# Designing an antibody Fv against a cyanobacterial DUF433 domain-containing protein

Target: MQPFTRITCDSEFMAGKPCIRHLPITVETIISMMASHYSTAEIRQTYPELEEADFKEVIAYAKWRIQETNPIDIGNKKVEKICESAT

Starting Fv, numbered sequentially along each chain: VH: QVQLVQSGAEVRKPGASVKVSCKASGDISSIPLISWVRQAPGQGLEWMGGIFPIFDMENYAQAFQGRVTITANESTSTAYMELSSLRSEDTAIYYCARLTIDPLILDYWGAGTLVTVSS VL: DIQMTQSPSTLSASIGDRVTITCRASEGIYNDLAWYQQKPGKAPKLLIYKASNLQSGAPSRFSGSGSGTDFTLTISSLQPDDFATYYCQQNYFFPLTFGGGTKLEIK

Structure prediction before any mutation:
Amino acid sequence: MQPFTRITCDSEFMAGKPCIRHLPITVETIISMMASHYSTAEIRQTYPELEEADFKEVIAYAKWRIQETNPIDIGNKKVEKICESAT
Amino acid sequence: QVQLVQSGAEVRKPGASVKVSCKASGDISSIPLISWVRQAPGQGLEWMGGIFPIFDMENYAQAFQGRVTITANESTSTAYMELSSLRSEDTAIYYCARLTIDPLILDYWGAGTLVTVSS
Amino acid sequence: DIQMTQSPSTLSASIGDRVTITCRASEGIYNDLAWYQQKPGKAPKLLIYKASNLQSGAPSRFSGSGSGTDFTLTISSLQPDDFATYYCQQNYFFPLTFGGGTKLEIK
């Protein structure tokens, strides 16, 4: 489940919230816009810095995060959270 | 501005079911994640489960698996929690809350719905 | 499941006091901990996330610290509005779990 190369976490940037490539754009913001039925093209009008590969990775990250349960859920291997390693 | 408006108080007999609604309103009509938390009288908070409508996914706490069903209607921005086979121990206030994605926190809460289970 | 143990369960204090509430996780959760305030008859309200980040709109007298298994909520100078019950919550793995609560009462 690693790595998400476009998702960054820095405890001193955006309050440690996961962001897209150190841009001041959080994963939560993008997911919320998609949930409000904004297309990727419409989101890029607001955030022109975003690339198509960013959206693919944001979706994959969000799905992975909300499926995360006990360490035994992914074979015999605990999935490591990228934001914990960035401190 | 996010608002979560819950349905009114319910009284049920043991063995019945109850269904509580949670409507999101304000500027955000589509909330990606809705969670349900209960609090028995004089007790702490207990997470029951949540629904993630954008991904068509649910996650339930083990203690409620098989008795709770959480659903959502995206067109009305309303989530539902149904608890079956009610017992007196299920008397509690049931809250819905928005769950953010990473960190997984409950940053907006409904006012709560009292469910009373008595003979 | 990750169990969260709060202490004390009840704390009496005077306006102006510095108060400290602790929370311990049954296993390491890094900084994936939130603190909530609940006043009687009301829903909980988020105060702190990621162990130490103050939620927008929360008073600056609240602070959080800790990582791993041991966490602390501190109120630097207690105000009348702060008498409430406080809950910690781990958000490292599902199911999300809460501490048992700390009721902060006026002395």

All structures and effects on binding here are computed from modelled interfaces, not measured.

## The VL framework and CDR-H2

What does VL tyrosine 49 to isoleucine do to a framework contact with target Lys17?

Prediction: Computed binding is about unchanged, so the parent sequence stays. Ile49 makes no lasting contact, suggesting this one contributes little.

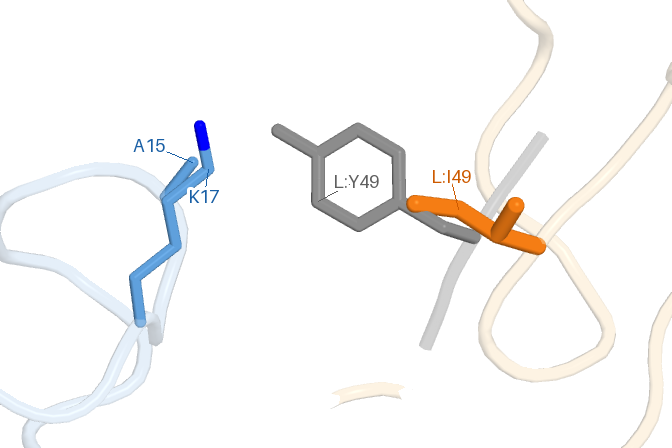
VL tyrosine 49 (gray) to isoleucine (orange), with target Ala15 and Lys17 (blue). Only one of the repeated predictions is pictured each time, with dashes for its possible hydrogen bonds; the text counts only contacts that most of the models share.

What about VH phenylalanine 52 to tyrosine, against target Ile66?

Prediction: The mutant ranks better and becomes the parent sequence. Tyr52 keeps that contact and VH Phe55 reaches target Ile59. The hydroxyl has no evident partner, so the gain may be indirect.

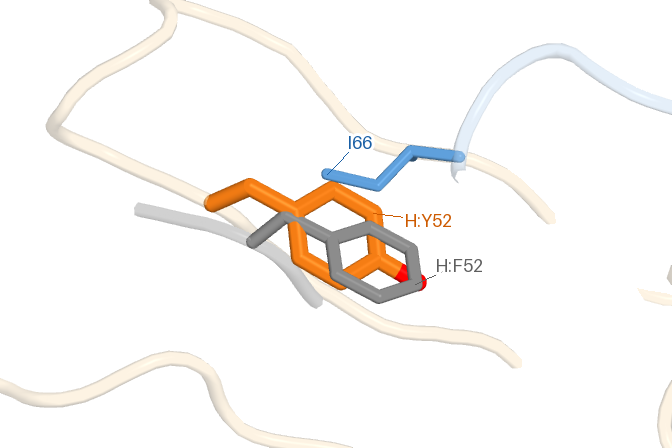
VH phenylalanine 52 to tyrosine, with target Ile66.

How does a mutant fare with VH methionine 57 to glutamate, threonine 100 to asparagine and aspartate 102 to phenylalanine, plus VL lysine 50 to threonine? On the target, Met57 touches Lys63, Ile66 and Gln67, Thr100 meets Glu28, Asp102 bonds to Tyr61 and Arg65, and Lys50 grazes Ala15 and Gly16.

Prediction: It ranks far worse, with no reliable placement. Removing a salt bridge and putting charge beside target Ile66 are both plausible causes.

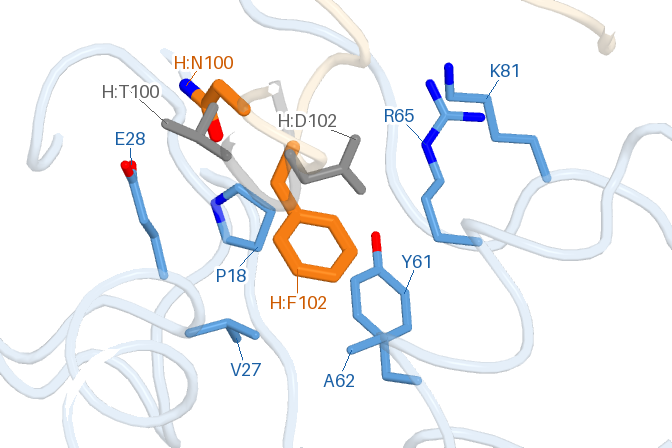
VH aspartate 102 to phenylalanine and threonine 100 to asparagine, with target Glu28, Tyr61 and Arg65.

## CDR-L3 and the neighbouring VH loops

What follows from VL phenylalanine 94 to proline, where the ring touches target Ile66 and the backbone bonds to target Glu68?

Prediction: Computed binding goes down. Pro94 still touches Ile66 but loses the backbone bond, probably because proline has no amide hydrogen to donate.

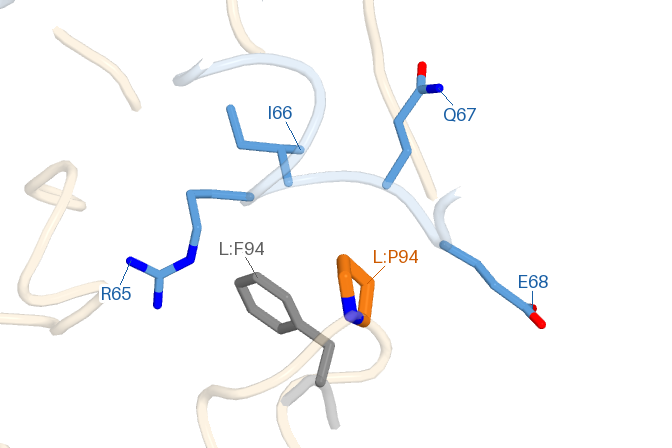
VL phenylalanine 94 to proline, with target Ile66 and Glu68.

And VL phenylalanine 94 to tyrosine at that site, with VH isoleucine 31 to leucine, where Ile31 brushes target Ala35?

Prediction: This mutant is expected to be a weaker binder. Its placement is too uncertain for contacts to explain why.

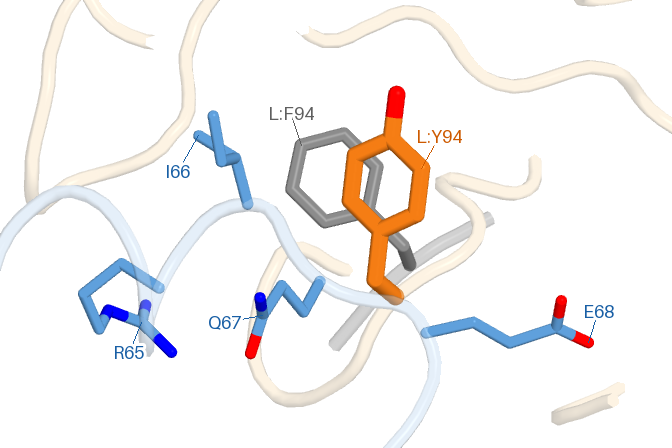
VL phenylalanine 94 to tyrosine, with target Ile66 and Glu68.

What happens with VH isoleucine 54 to valine, against target Met34 and Ala35, and VH leucine 104 to phenylalanine, against target Arg65?

Prediction: Predicted affinity increases, and both replacements are kept. Val54 holds the same contacts while Phe104 adds target Ile66. Broader nonpolar contact may outweigh the backbone bonds lost at VL Asn91 and Phe94, though neither replacement is tested alone.

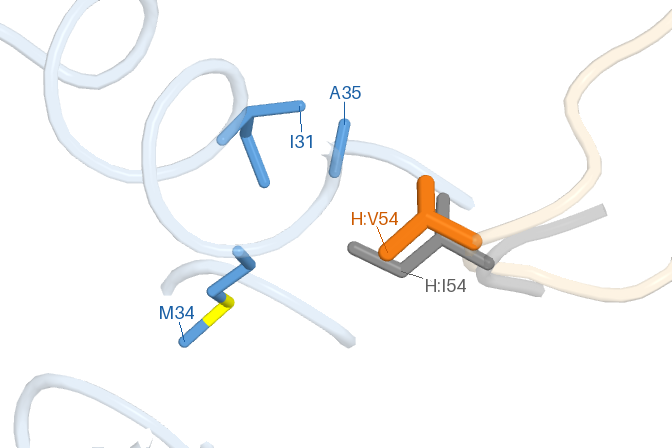
VH isoleucine 54 to valine, with target Met34 and Ala35.

What comes of VH tyrosine 52 to phenylalanine, phenylalanine 55 to proline and aspartate 102 to glutamate, plus VL tyrosine 49 to histidine? On the target, Tyr52 touches Ile66, Phe55 spans a patch around Ala62, Asp102 bonds to Tyr61 and Arg65, and Tyr49 meets Ala15 and Lys17.

Prediction: Computed binding goes down sharply, and no dependable arrangement emerges. The mutant undoes an earlier gain, and proline may distort CDR-H2.

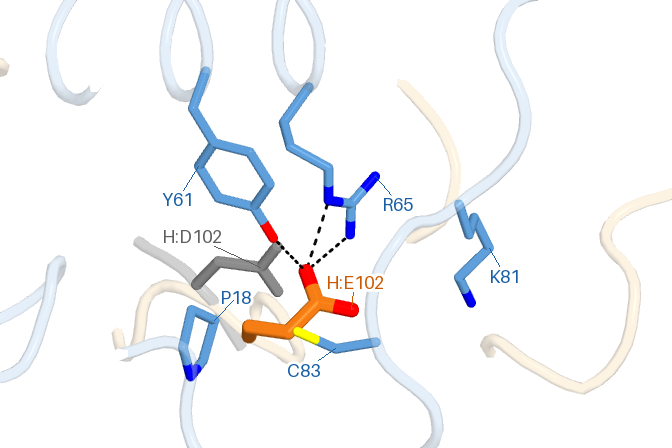
VH aspartate 102 to glutamate, with target Pro18, Tyr61 and Arg65.

How about VH isoleucine 101 to leucine and phenylalanine 104 to isoleucine, with VL phenylalanine 93 to valine and phenylalanine 94 to tryptophan? Ile101 bonds to target Glu28's backbone, Phe93 lies along target Glu68 to Pro71, and all but Phe93 touch target Ile66.

Prediction: The mutant ranks worse. The Fv shifts and Trp94 gains hydrogen bonds, but Leu101 and Ile104 leave Ile66 and Val93 covers less of the loop, which may cost more.

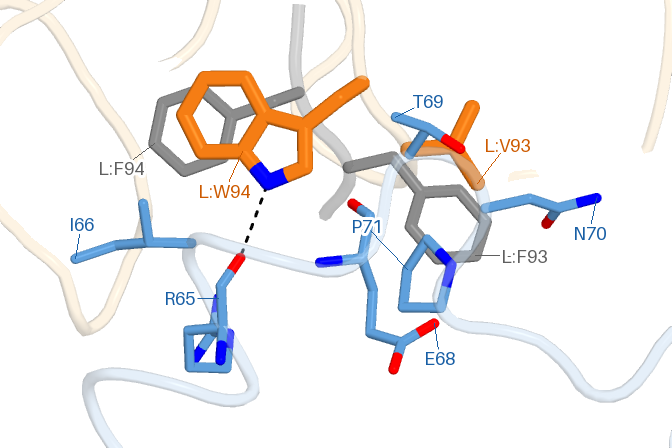
VL phenylalanine 94 to tryptophan and phenylalanine 93 to valine, with target Ile66 and Glu68 to Pro71.

## The VH loops along the target's helices

What does VH phenylalanine 55 to leucine do, where the ring touches target Ile31, Ile59, Ala62, Lys63 and Ile66?

Prediction: The mutant is expected to be a stronger binder and becomes the parent sequence. Leu55 retains Ile59, Ala62 and Lys63, while VH Leu33 takes over target Ile31. The smaller side chain may let the loops settle closer.

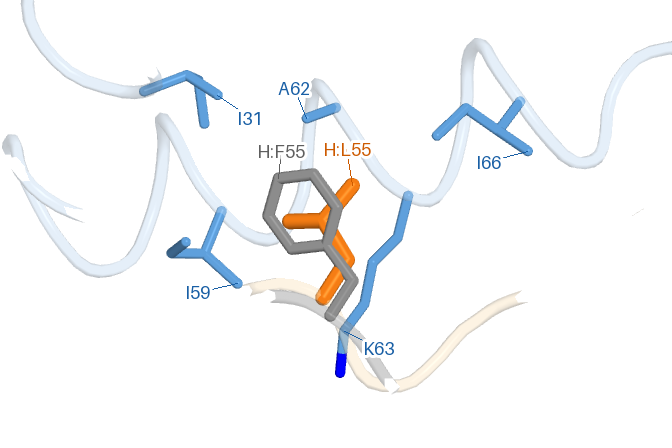
VH phenylalanine 55 to leucine, with target Ile31, Ile59, Ala62, Lys63 and Ile66.

What of VH serine 30 to asparagine and phenylalanine 104 to proline, with VL lysine 50 to arginine and tyrosine 92 to arginine? In order, the old residues touch target His37, Arg65 and Ile66, Gly16, and Arg65 and Lys81.

Prediction: Predicted affinity decreases. Asn30 bonds to His37 and Arg92 pairs with target Glu68, but repulsion between Arg92 and Arg65, and Pro104's loss of Ile66, may outweigh this.

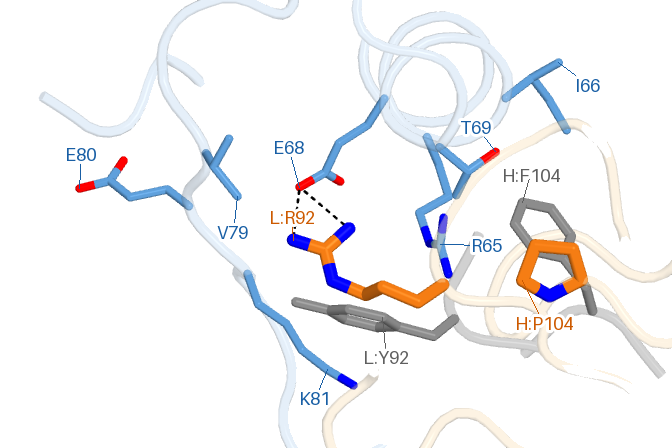
VL tyrosine 92 to arginine and VH phenylalanine 104 to proline, with target Arg65, Ile66 and Glu68.

What results from VH isoleucine 101 to methionine and phenylalanine 104 to aspartate, with VL aspartate 32 to tryptophan and lysine 50 to histidine? Both VH residues touch target Ile66, Asp32 pairs with target Lys81, and Lys50 meets target Gly16.

Prediction: Computed binding goes down steeply. Asp104 forms a salt bridge with target Arg65, but the Lys81 bridge disappears and both VH positions leave Ile66. Charge seems a poor substitute for nonpolar contact here.

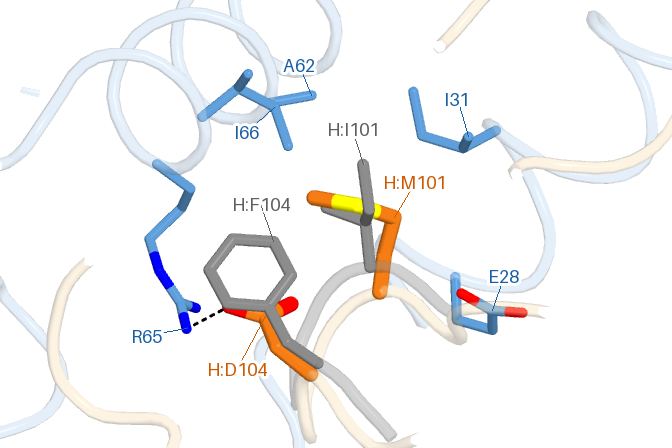
VH isoleucine 101 to methionine and phenylalanine 104 to aspartate, with target Glu28, Arg65 and Ile66.

What is the effect of VH proline 103 to phenylalanine, beside target Lys17?

Prediction: It ranks worse. Phe103 adds target Gly16, but VH Asp102 loses its bond to target Tyr61. Removing proline may reshape CDR-H3 in ways its present neighbours accommodate poorly.

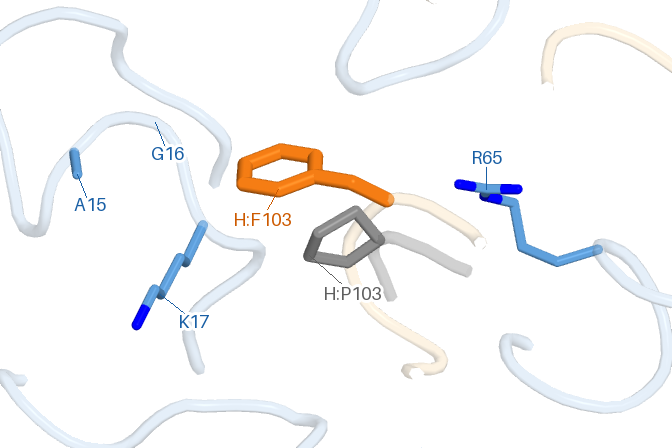
VH proline 103 to phenylalanine, with target Gly16 and Lys17.

What about VH isoleucine 28 to threonine and isoleucine 31 to histidine, where the old residues skim target Ser36 and Ala35?

Prediction: Predicted affinity holds roughly level, and the parent sequence stays. Thr28 makes no steady contact, while His31 bonds to target Ala35 and His37. Such peripheral bonds may only replace bonds to water.

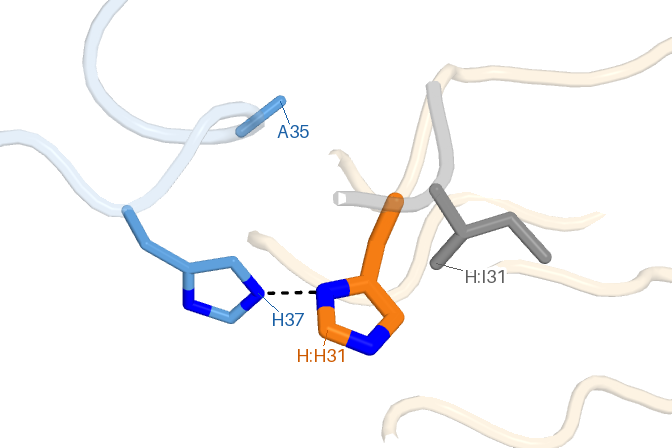
VH isoleucine 31 to histidine, with target Ala35 and His37.

## CDR-H3 and its surroundings

How does VH phenylalanine 104 to tyrosine fare against target Arg65 and Ile66?

Prediction: A much weaker binder is expected. Tyr104 keeps both contacts and bonds to Arg65's backbone, but VH Leu33 and Leu55 lose target Ile31 and Ile59. Accommodating the hydroxyl may displace the neighbouring loops.

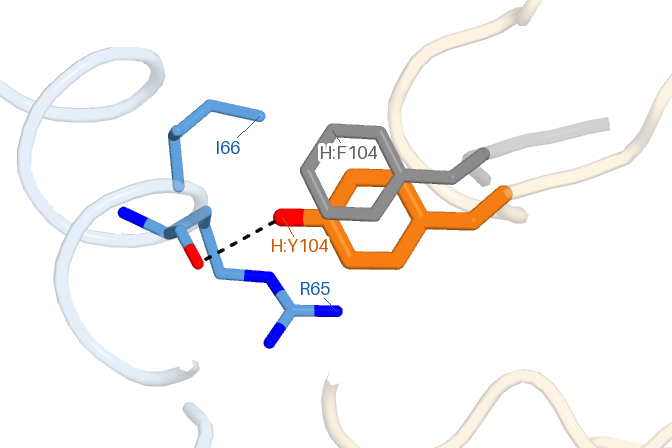
VH phenylalanine 104 to tyrosine, with target Arg65 and Ile66.

What happens with VH arginine 98 to asparagine and aspartate 102 to asparagine, plus VL tyrosine 30 to glutamine and tyrosine 49 to glutamine? Arg98 has no stable contact, Asp102 bonds to target Tyr61 and Arg65, Tyr30 touches target Glu84, and Tyr49 meets target Ala15 and Lys17.

Prediction: The mutant ranks far worse. The Fv moves, Asn102 keeps hydrogen bonds without the salt bridge, and both glutamines lose most contact. These losses probably add up.

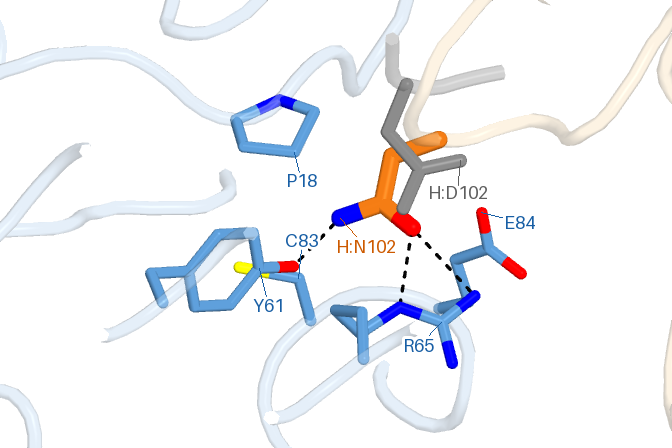
VH aspartate 102 to asparagine, with target Pro18, Tyr61 and Arg65.

And VH isoleucine 101 to phenylalanine with proline 103 to phenylalanine? Ile101 meets target Glu28, Ala62 and Ile66, and Pro103 meets target Lys17.

Prediction: Predicted affinity decreases. Phe101 reaches target Val27 and Tyr61 but gives up Ile66 and the Glu28 backbone bond. Its role is unclear, since Phe103 alone also ranks worse.

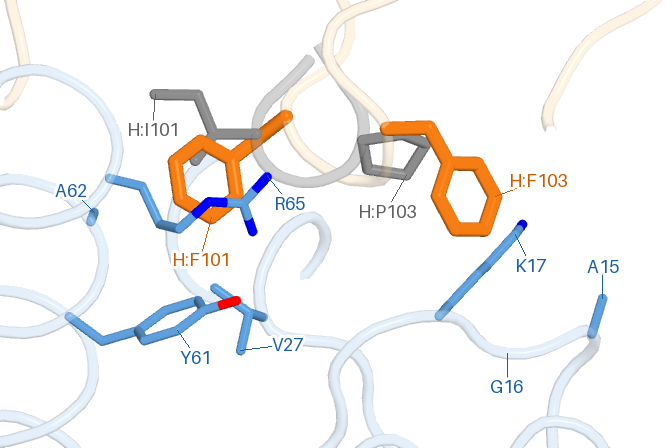
VH isoleucine 101 and proline 103, each to phenylalanine, with target Lys17, Val27, Tyr61 and Ala62.

What follows from VH serine 30 to glycine, threonine 100 to tyrosine and proline 103 to phenylalanine, with VL phenylalanine 94 to asparagine? In order, the old residues touch target His37, Glu28, Lys17 and Ile66.

Prediction: Computed binding goes up, and all four replacements are kept. Tyr100 bonds to Lys17, Phe103 adds target Ala15, Asn94 bonds to the backbone of target Ile66 and Glu68, and VH Arg98 pairs with Glu28. Gly30 makes only faint contact, and VH Asp102 lets go of target Tyr61 and Arg65. The new network may account for the gain, with Phe103 apparently depending on context.

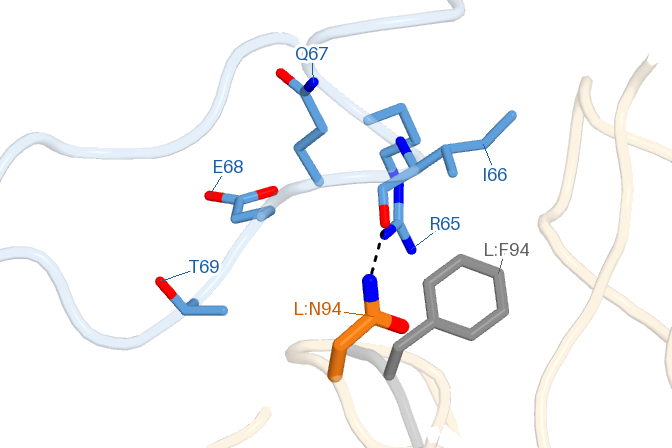
VL phenylalanine 94 to asparagine, with target Ile66 and Glu68.

## The whole interface

This mutant is the best overall, ranking far better than the start, with a confidently modelled interface: VH: QVQLVQSGAEVRKPGASVKVSCKASGDISGIPLISWVRQAPGQGLEWMGGIYPVLDMENYAQAFQGRVTITANESTSTAYMELSSLRSEDTAIYYCARLYIDFFILDYWGAGTLVTVSS VL: DIQMTQSPSTLSASIGDRVTITCRASEGIYNDLAWYQQKPGKAPKLLIYKASNLQSGAPSRFSGSGSGTDFTLTISSLQPDDFATYYCQQNYFNPLTFGGGTKLEIK

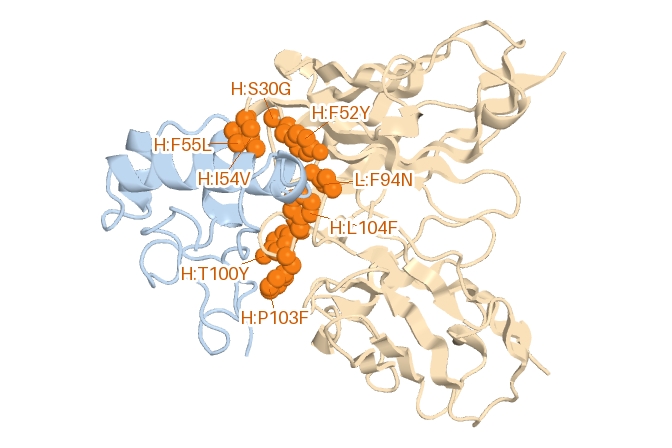
The final complex, with the target pale blue, the Fv pale orange and side chains differing from the start as orange spheres.

What does this target want from a binder?

The predictions favor nonpolar cover for the target's helices: VH Tyr52, Met57, Ile101 and Phe104 around Ile66, and compact aliphatic side chains at VH 33, 54 and 55 against Ile31, Met34, Ala35, Ile59 and Ala62. The best-supported single choices are Tyr52 and Leu55.

Around this core, the favored design pairs VH Arg98 with target Glu28 and VL Asp32 with target Lys81. Aromatic VH Tyr100 and Phe103 flank target Lys17, VH Asp102 bonds to target Thr26 and Glu28, and VL Phe93 and small, polar Asn94 follow the loop beyond target Ile66.

The predictions disfavor tyrosine at VH 104, proline at VL 94 and phenylalanine at VH 103 as a lone replacement. Every mutant replacing VH Ile101 or Asp102 also ranks worse, though each carries other changes. An added hydrogen bond or salt bridge does not by itself improve the ranking when surrounding nonpolar contacts are lost.